# Side-chain changes in a minibinder against a bacterial four-helix bundle protein

The starting design was an 82-residue minibinder that laid two helices along a bacterial four-helix bundle protein. All structures and binding effects described here were predicted by computation, and none was measured.

Target sequence, possibly one domain of the protein: MKNFLRTRGYFNFQNLTFLGLIILSYQNYETRNKLNDIVSRIEYNTFELEEIKKETREATKYAKSANTMAFSIFSSIEEKK

Starting design: MSEKEKIKILIIWATLVGLLGDADKTADEAEKLVDEIEKTKASNLSEKEKKKKIYKLDKKILKKIKKTHKLGKQQVETIKLA

A model of the two together, with the target as the first chain:
């Protein structure tokens, strides 16, 4: 009886957004590690090297930006309480 | 924050998780192509055949990284909707 009141309302926006932030951060971290590994391992291949480095930097930039903006959204949600 | 605004933010989070999963998969595919370059360098192929094979693999890697970049741009655009 008491438990149903507690579980109904609070599955809940904050828990889901926190879980989303954790998933987002983990995925961004893994993706950036893979991109860094690619750059480290191909630095002596001569053909597309500069284009690969450029595209990898851009992909890393967007992953960092997405994580920072997601953290800002999460912080705004916590602050509104 | 209204329920409508909360629902919008949750949909955006779900979209971001999907886009990041796709980006991570594409980066993983590119990393496996680097593994193939390393196998090619260690193989018994002639230097001419190694160079030809590595050139093709470099092109595939670039394509995968361009897709990862595009998915990252889509993530940022999705976040701007919040």
């Amino acid at each position: 009886m008491k438990n149903f009141l507690r579980t109904r309302g609070y599955f809940n926006f904050q828990n889901l957004t926190f879980l989303g932030l954790i998933i987002l951060s983990y995925q961004n971290y893994e993706t950036r590690n893979k991109l860094n590994d690619i750059v480290s391992r191909i630095e002596y291949n001569t053909f597309e090297l500069e284009e690969i480095k450029k595209e990898t930097r851009e992909a890393t930039k967007y992953a960092k930006s997405a994580n920072t903006m997601a953290f800002s959204i999460f912080s705004s949600i916590e602050e509104k309480k | 924050m209204s329920e409508k605004e909360k629902i919008k933010i949750l949909i955006i989070w779900a979209t971001l998780v999907g886009l990041l999963g796709d980006a991570d998969k594409t980066a993983d595919e590119a990393e496996k192509l680097v593994d193939e370059i390393e196998k090619t360098k260690a193989s018994n192929l002639s230097e001419k055949e190694k160079k030809k094979k590595i050139y093709k693999l470099d092109k595939k890697i670039l394509k995968k990284i361009k897709k990862t970049h595009k998915l990252g741009k889509q993530q940022v655009e999705t976040i701007k909707l919040a």

The binder's first helix began at a hydrophobic patch, with its Trp13 against target Gly20, Leu21 and Ala70, and continued to salt bridges with target Lys34 and Arg41. The second helix ran back from the acidic surface around target Glu48 and Glu55 toward Met69 and Ile73. Each step altered the parent, meaning the best design so far, and was compared with it.

## Step 1. Glu31 to Trp, Leu62 to Tyr

Binder Glu31 lay against target Lys34 and Ile38, close to the like charge of Asp37, while binder Leu62 touched target Glu51, Ile52 and Glu55. With both made aromatic, computed binding went down. The variant could not be placed reliably, so crowding by either ring remained only a possibility.

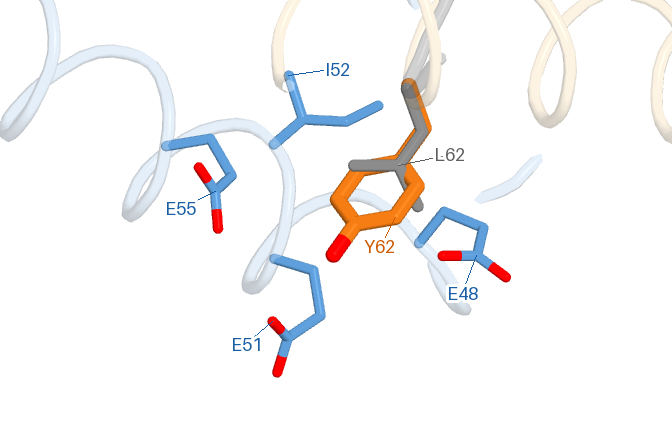
Leu62 to Tyr, with the old side chain gray, the new one orange, and target Glu48, Glu51, Ile52 and Glu55 blue. The close-ups each come from a single predicted structure, whose polar contacts are dashed; the text goes by what most predictions agree on, which may be fewer bonds.

## Step 2. Trp13 to Phe, Leu62 to Arg

Phenylalanine replaced the binder's Trp13, which touched target Thr17, Gly20, Leu21, Leu24 and Ala70, and arginine replaced the leucine beside target Ile52. The pair came out behind in the prediction, with no dependable bound structure. A smaller ring may have underfilled the hydrophobic patch, but neither change was tested alone.

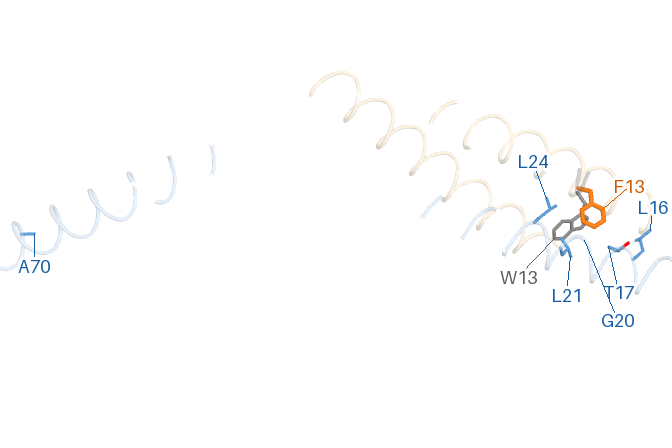
Trp13 to Phe, among target Thr17, Gly20, Leu21, Leu24 and Ala70.

## Step 3. Leu20 to Val

Binder Leu20, resting against target Leu24, Gln27 and Asn28, was shortened to valine. Predicted affinity rose, and this variant became the parent.

Valine kept the same neighbors, while binder Gln75 gained a hydrogen bond to target Asn28 and a contact with Ala66. The shorter side chain probably let the surrounding helices settle together more comfortably.

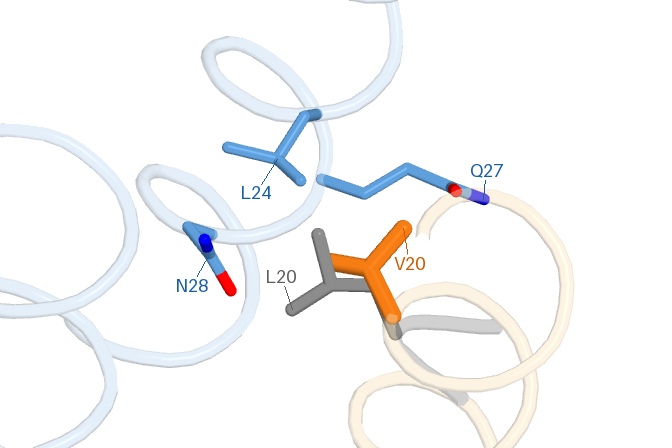
Leu20 to Val, beside target Leu24, Gln27 and Asn28.

## Step 4. Ile61 to Leu, Leu62 to Gln

Both of these binder residues touched target Ile52, and Leu62 also reached target Glu51 and Glu55. Changing them gave a variant that scored far below the parent.

The new Leu61 still met target Ile52, but Gln62 made no lasting contact. Lost hydrophobic cover was a plausible cause, although the altered shape at position 61 could also have contributed.

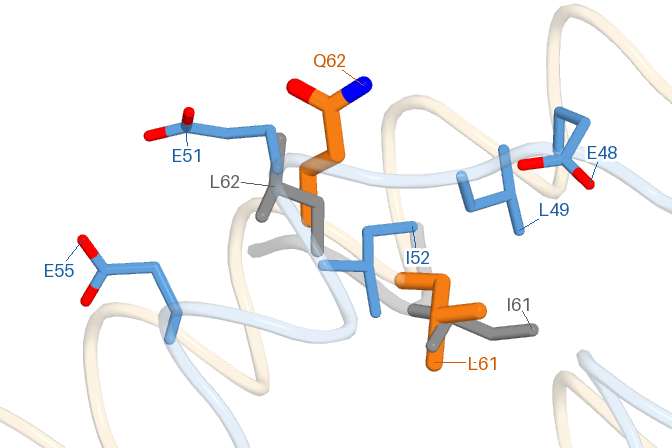
Leu62 to Gln and Ile61 to Leu, near target Glu51, Ile52 and Glu55.

## Step 5. Leu62 to Lys, Ile79 to Ala

Binder Leu62, among the target's glutamates, became lysine, and binder Ile79, touching target Ala66, Met69 and Ile73, became alanine. Computed binding stayed about level, and the parent was kept.

Lys62 formed a salt bridge with target Glu48 and still touched Glu51 and Ile52, whereas Ala79 retained only target Met69. Lysine's hydrocarbon stem may have stood in for leucine while its charge suited the acidic surroundings.

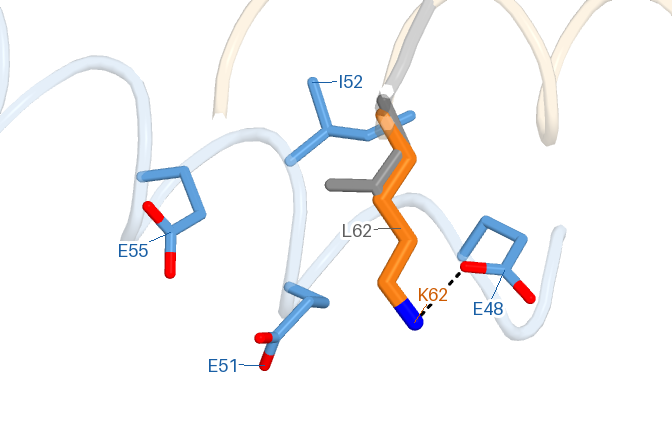
Leu62 to Lys, with target Glu48, Glu51, Ile52 and Glu55.

## Step 6. Leu10 to Ile, Ala27 to Val

In the parent, Leu10 touched target Phe13 and Leu16, and Ala27 touched target Lys34. The variant was expected to be a weaker binder.

Val27 added a contact with target Leu35, but Ile10 only grazed target Phe13, and binder Asp24 lost its hydrogen bond to the backbone of target Thr31. Both replacements branch close to the backbone, and either may have disturbed the first helix's fit.

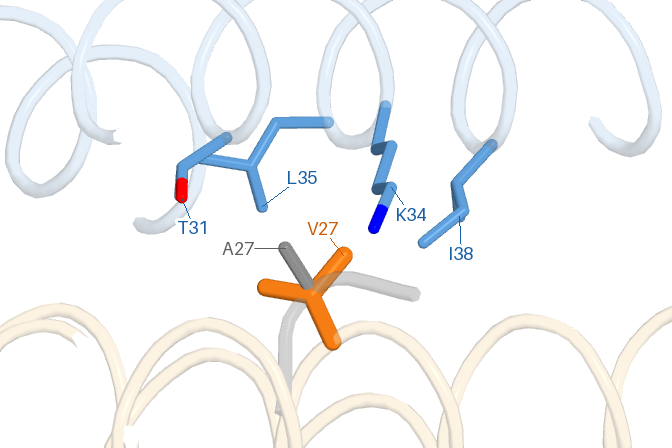
Ala27 to Val, near target Thr31, Lys34, Leu35 and Ile38.

## Step 7. Asp58 to Leu

Binder Asp58 sat against target Ile52 and against Glu48 in the target's loop. On its replacement by leucine, predicted affinity fell sharply.

Leu58 touched target Ile42 instead, and distant contacts disappeared, including that of binder Trp13 with target Ala70. This suggested that a small polar residue suited the loop, and that a hydrophobic one shifted the whole binder.

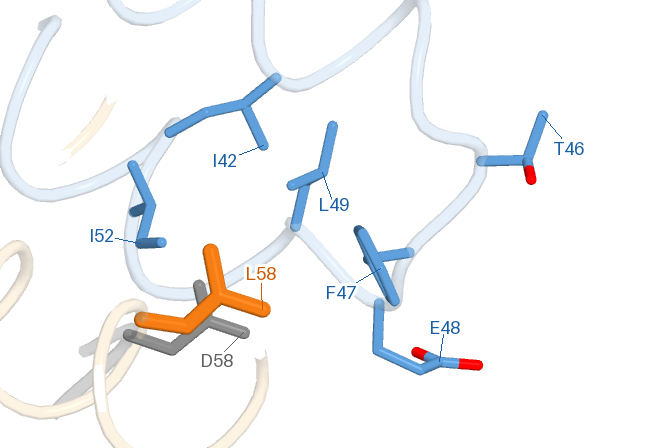
Asp58 to Leu, with target Ile42, Thr46, Phe47, Glu48 and Ile52.

## Step 8. Asp58 to Tyr, Val76 to Thr

The same aspartate by target Glu48 became tyrosine, while threonine replaced binder Val76, which touched target Tyr62, Ala66 and Met69. This variant came out far behind in the prediction, and its position on the target was uncertain. Bulk at the loop, a hydroxyl in a hydrophobic patch, or both could have been responsible.

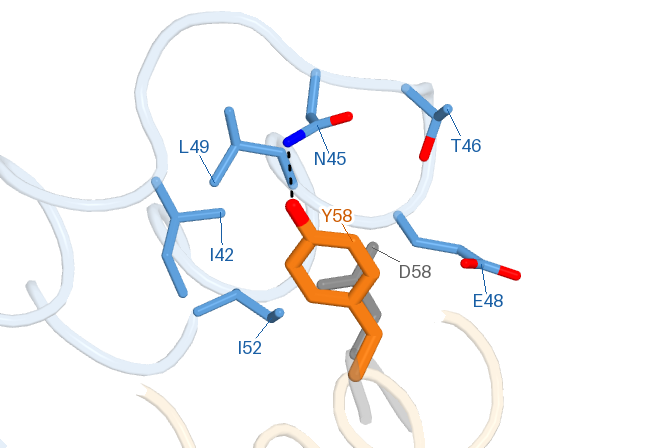
Asp58 to Tyr, near target Ile42, Asn45, Thr46, Glu48 and Ile52.

## Step 9. Asp24 to Leu, Lys41 to Asn

Binder Asp24 was hydrogen-bonded to target Thr31 and formed a salt bridge with Lys34; binder Lys41 only brushed target Glu43. Computed binding went up with the two changes, and both were carried forward.

The binder's new Leu24 lay along target Gln27, Glu30, Thr31 and Lys34, while Asn41 had no steady partner. Polar side chains also offer carbon surfaces, which leucine may have covered without the cost of stripping water from a charge. That made position 24 the likelier contributor, though it was not isolated.

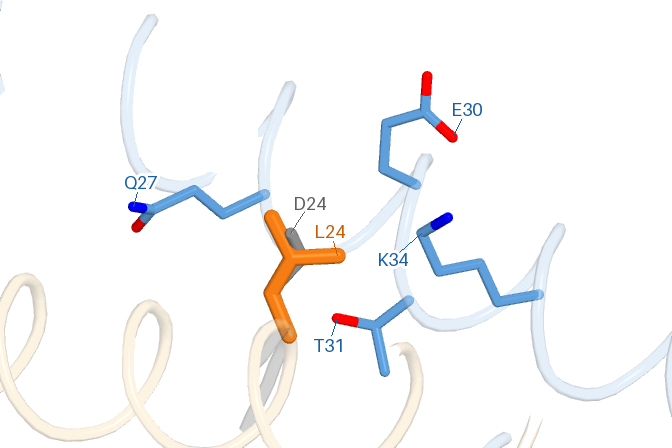
Asp24 to Leu, beside target Gln27, Glu30, Thr31 and Lys34.

## Step 10. Ile79 to Ala

Binder Ile79, now touching target Met69, Ala70 and Ile73, was trimmed to alanine on its own. Predicted affinity was essentially unchanged, so the parent stayed.

Alanine kept only target Met69, but binder Lys80 also reached that methionine, and binder Val76 met target Ser65. These additions may have offset the lost bulk.

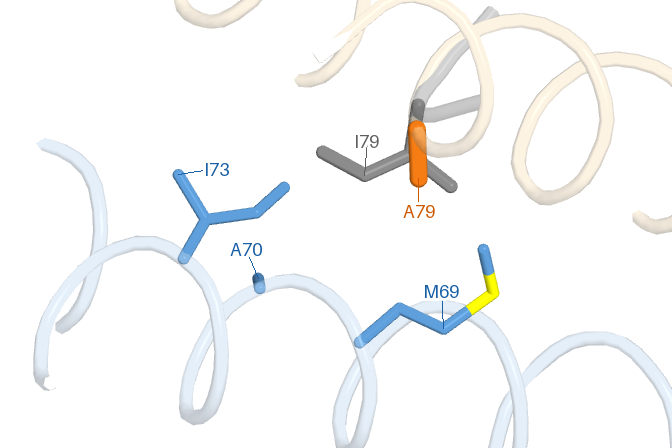
Ile79 to Ala, with target Met69, Ala70 and Ile73.

## Step 11. Ala23 to His

Histidine replaced binder Ala23, which made only glancing contact with target Thr31. The result was expected to be a much weaker binder.

His23 rested against that threonine, but binder Trp13 lost its hydrogen bond to the backbone of target Thr17 and its contact with Ile73. The ring probably needed more room than was available and displaced the helix.

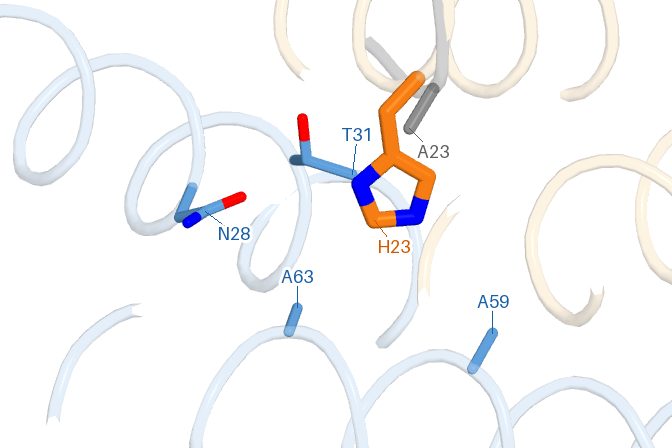
Ala23 to His, among target Asn28, Thr31, Ala59 and Ala63.

## Step 12. Val20 to Ala, Ile79 to Ala

Binder Val20 touched target Leu24, Gln27 and Asn28, and binder Ile79 touched target Met69, Ala70 and Ile73. The double alanine variant scored above the parent and replaced it.

Ala20 kept only target Gln27, and Ala79 only target Met69. However, the backbones of binder Val17 and Leu24 gained hydrogen bonds to target Gln27 and Thr31, respectively. Since Ile79 to Ala alone had made little difference in the same parent, the gain probably came from position 20, where less bulk could allow a closer approach.

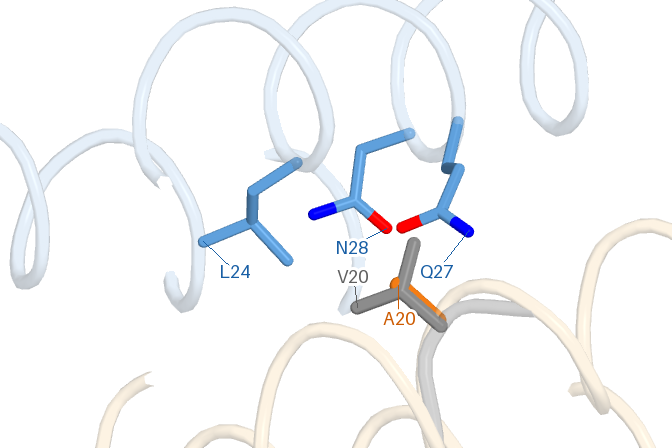
Val20 to Ala, beside target Leu24, Gln27 and Asn28.

## Step 13. Glu38 to Pro, Ile65 to Phe

The parent's Glu38 formed a salt bridge with target Arg41, and its Ile65 touched target Glu55 and Thr56. The variant came out about even in the prediction and was not adopted.

Proline gave up the salt bridge, while Phe65 reached target Leu35, Ile38, Val39, Ile52 and Thr56. Broader hydrophobic contact may have balanced the loss, or both changes may have mattered little.

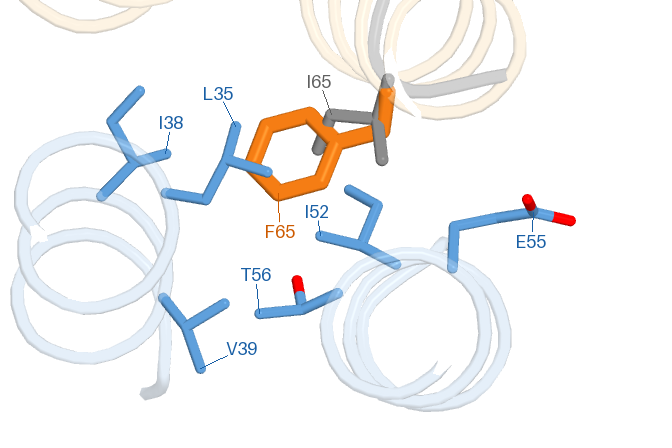
Ile65 to Phe, among target Leu35, Ile38, Val39, Ile52 and Thr56.

## Step 14. Leu24 to Met, Ile61 to Val

Binder Leu24 lay against target Gln27, Glu30 and Lys34, and binder Ile61 against target Ile52. After both changes, computed binding hardly moved, leaving the parent in place.

Met24 lost target Lys34 but kept its other contacts, including the backbone hydrogen bond, and Val61 still touched target Ile52. Both sites appeared to tolerate these similar hydrophobic side chains.

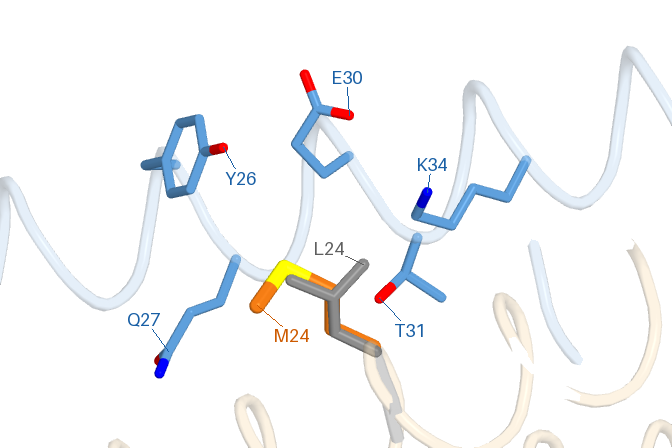
Leu24 to Met, with target Gln27, Glu30, Thr31 and Lys34.

## Step 15. Val17 to Leu, Asn41 to Glu

Binder Val17 touched target Ile23 and bonded through its backbone to target Gln27, while binder Asn41 had no consistent contact. The variant scored level with the parent, which was retained.

Leu17 spread across target Gly20, Ile23 and Leu24, and Glu41 skimmed target Tyr44. The hydrogen bonds from binder positions 13 and 17 disappeared, perhaps cancelling the added contact.

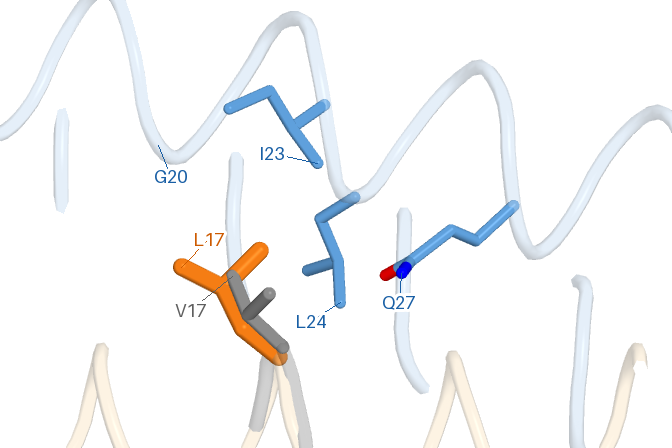
Val17 to Leu, near target Gly20, Ile23, Leu24 and Gln27.

## Step 16. Ala30 to Arg, Leu62 to Ile

Binder Ala30 just reached target Ile38, and binder Leu62 still touched target Glu51, Ile52 and Glu55. With arginine and isoleucine in their places, predicted affinity fell steeply.

No trustworthy bound arrangement emerged, so contacts could not explain the drop. Arginine might have crowded the interface, but an effect of isoleucine's branching could not be excluded.

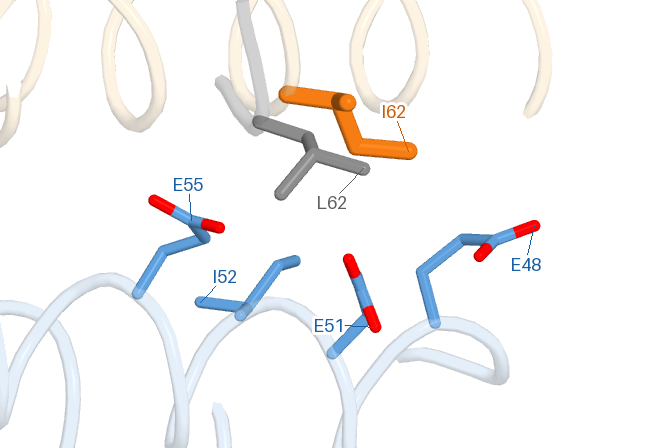
Leu62 to Ile, laid onto the parent's pose, with target Glu48, Glu51, Ile52 and Glu55.

## The best design and what the target favored

The variant from step 12 ranked highest, with computed binding far above that of the start. It carried Leu20 to Ala, Asp24 to Leu, Lys41 to Asn and Ile79 to Ala, and its interface was predicted with confidence.

Final design: MSEKEKIKILIIWATLVGLAGDALKTADEAEKLVDEIEKTNASNLSEKEKKKKIYKLDKKILKKIKKTHKLGKQQVETAKLA

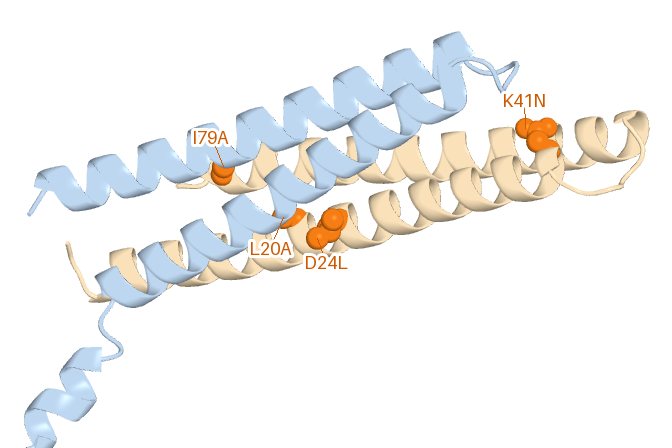
The final complex, with the target pale blue, the binder pale orange and side chains that differ from the start as orange spheres.

The predictions favored a binder with small side chains in the middle of its first helix: alanine at position 20, facing target Gln27, and alanine at 23. At binder position 24, leucine or methionine suited the surface around target Gln27 and Glu30, although each was tested alongside another change.

The modelled interface also rested on hydrophobic residues, with binder Leu10 at target Phe13, binder Trp13 over target Gly20, and binder Val76 between target Tyr62 and Met69. Nonpolar binder positions 61, 62 and 65 covered the stretch from target Ile52 to Thr56. Acidic binder residues 28, 31, 35 and 38 paired with target Lys34 and Arg41, and binder Asp58 hydrogen-bonded to the backbone of target Phe47. Binder position 79 needed no more than alanine.

The clearest changes to avoid were leucine at 58 and histidine at 23. Position 62 was safest as leucine, with lysine the only replacement found in a variant that held level, though all were tried in pairs. Overall, the predictions favored a close fit along both helices over added local contact that cost interactions elsewhere.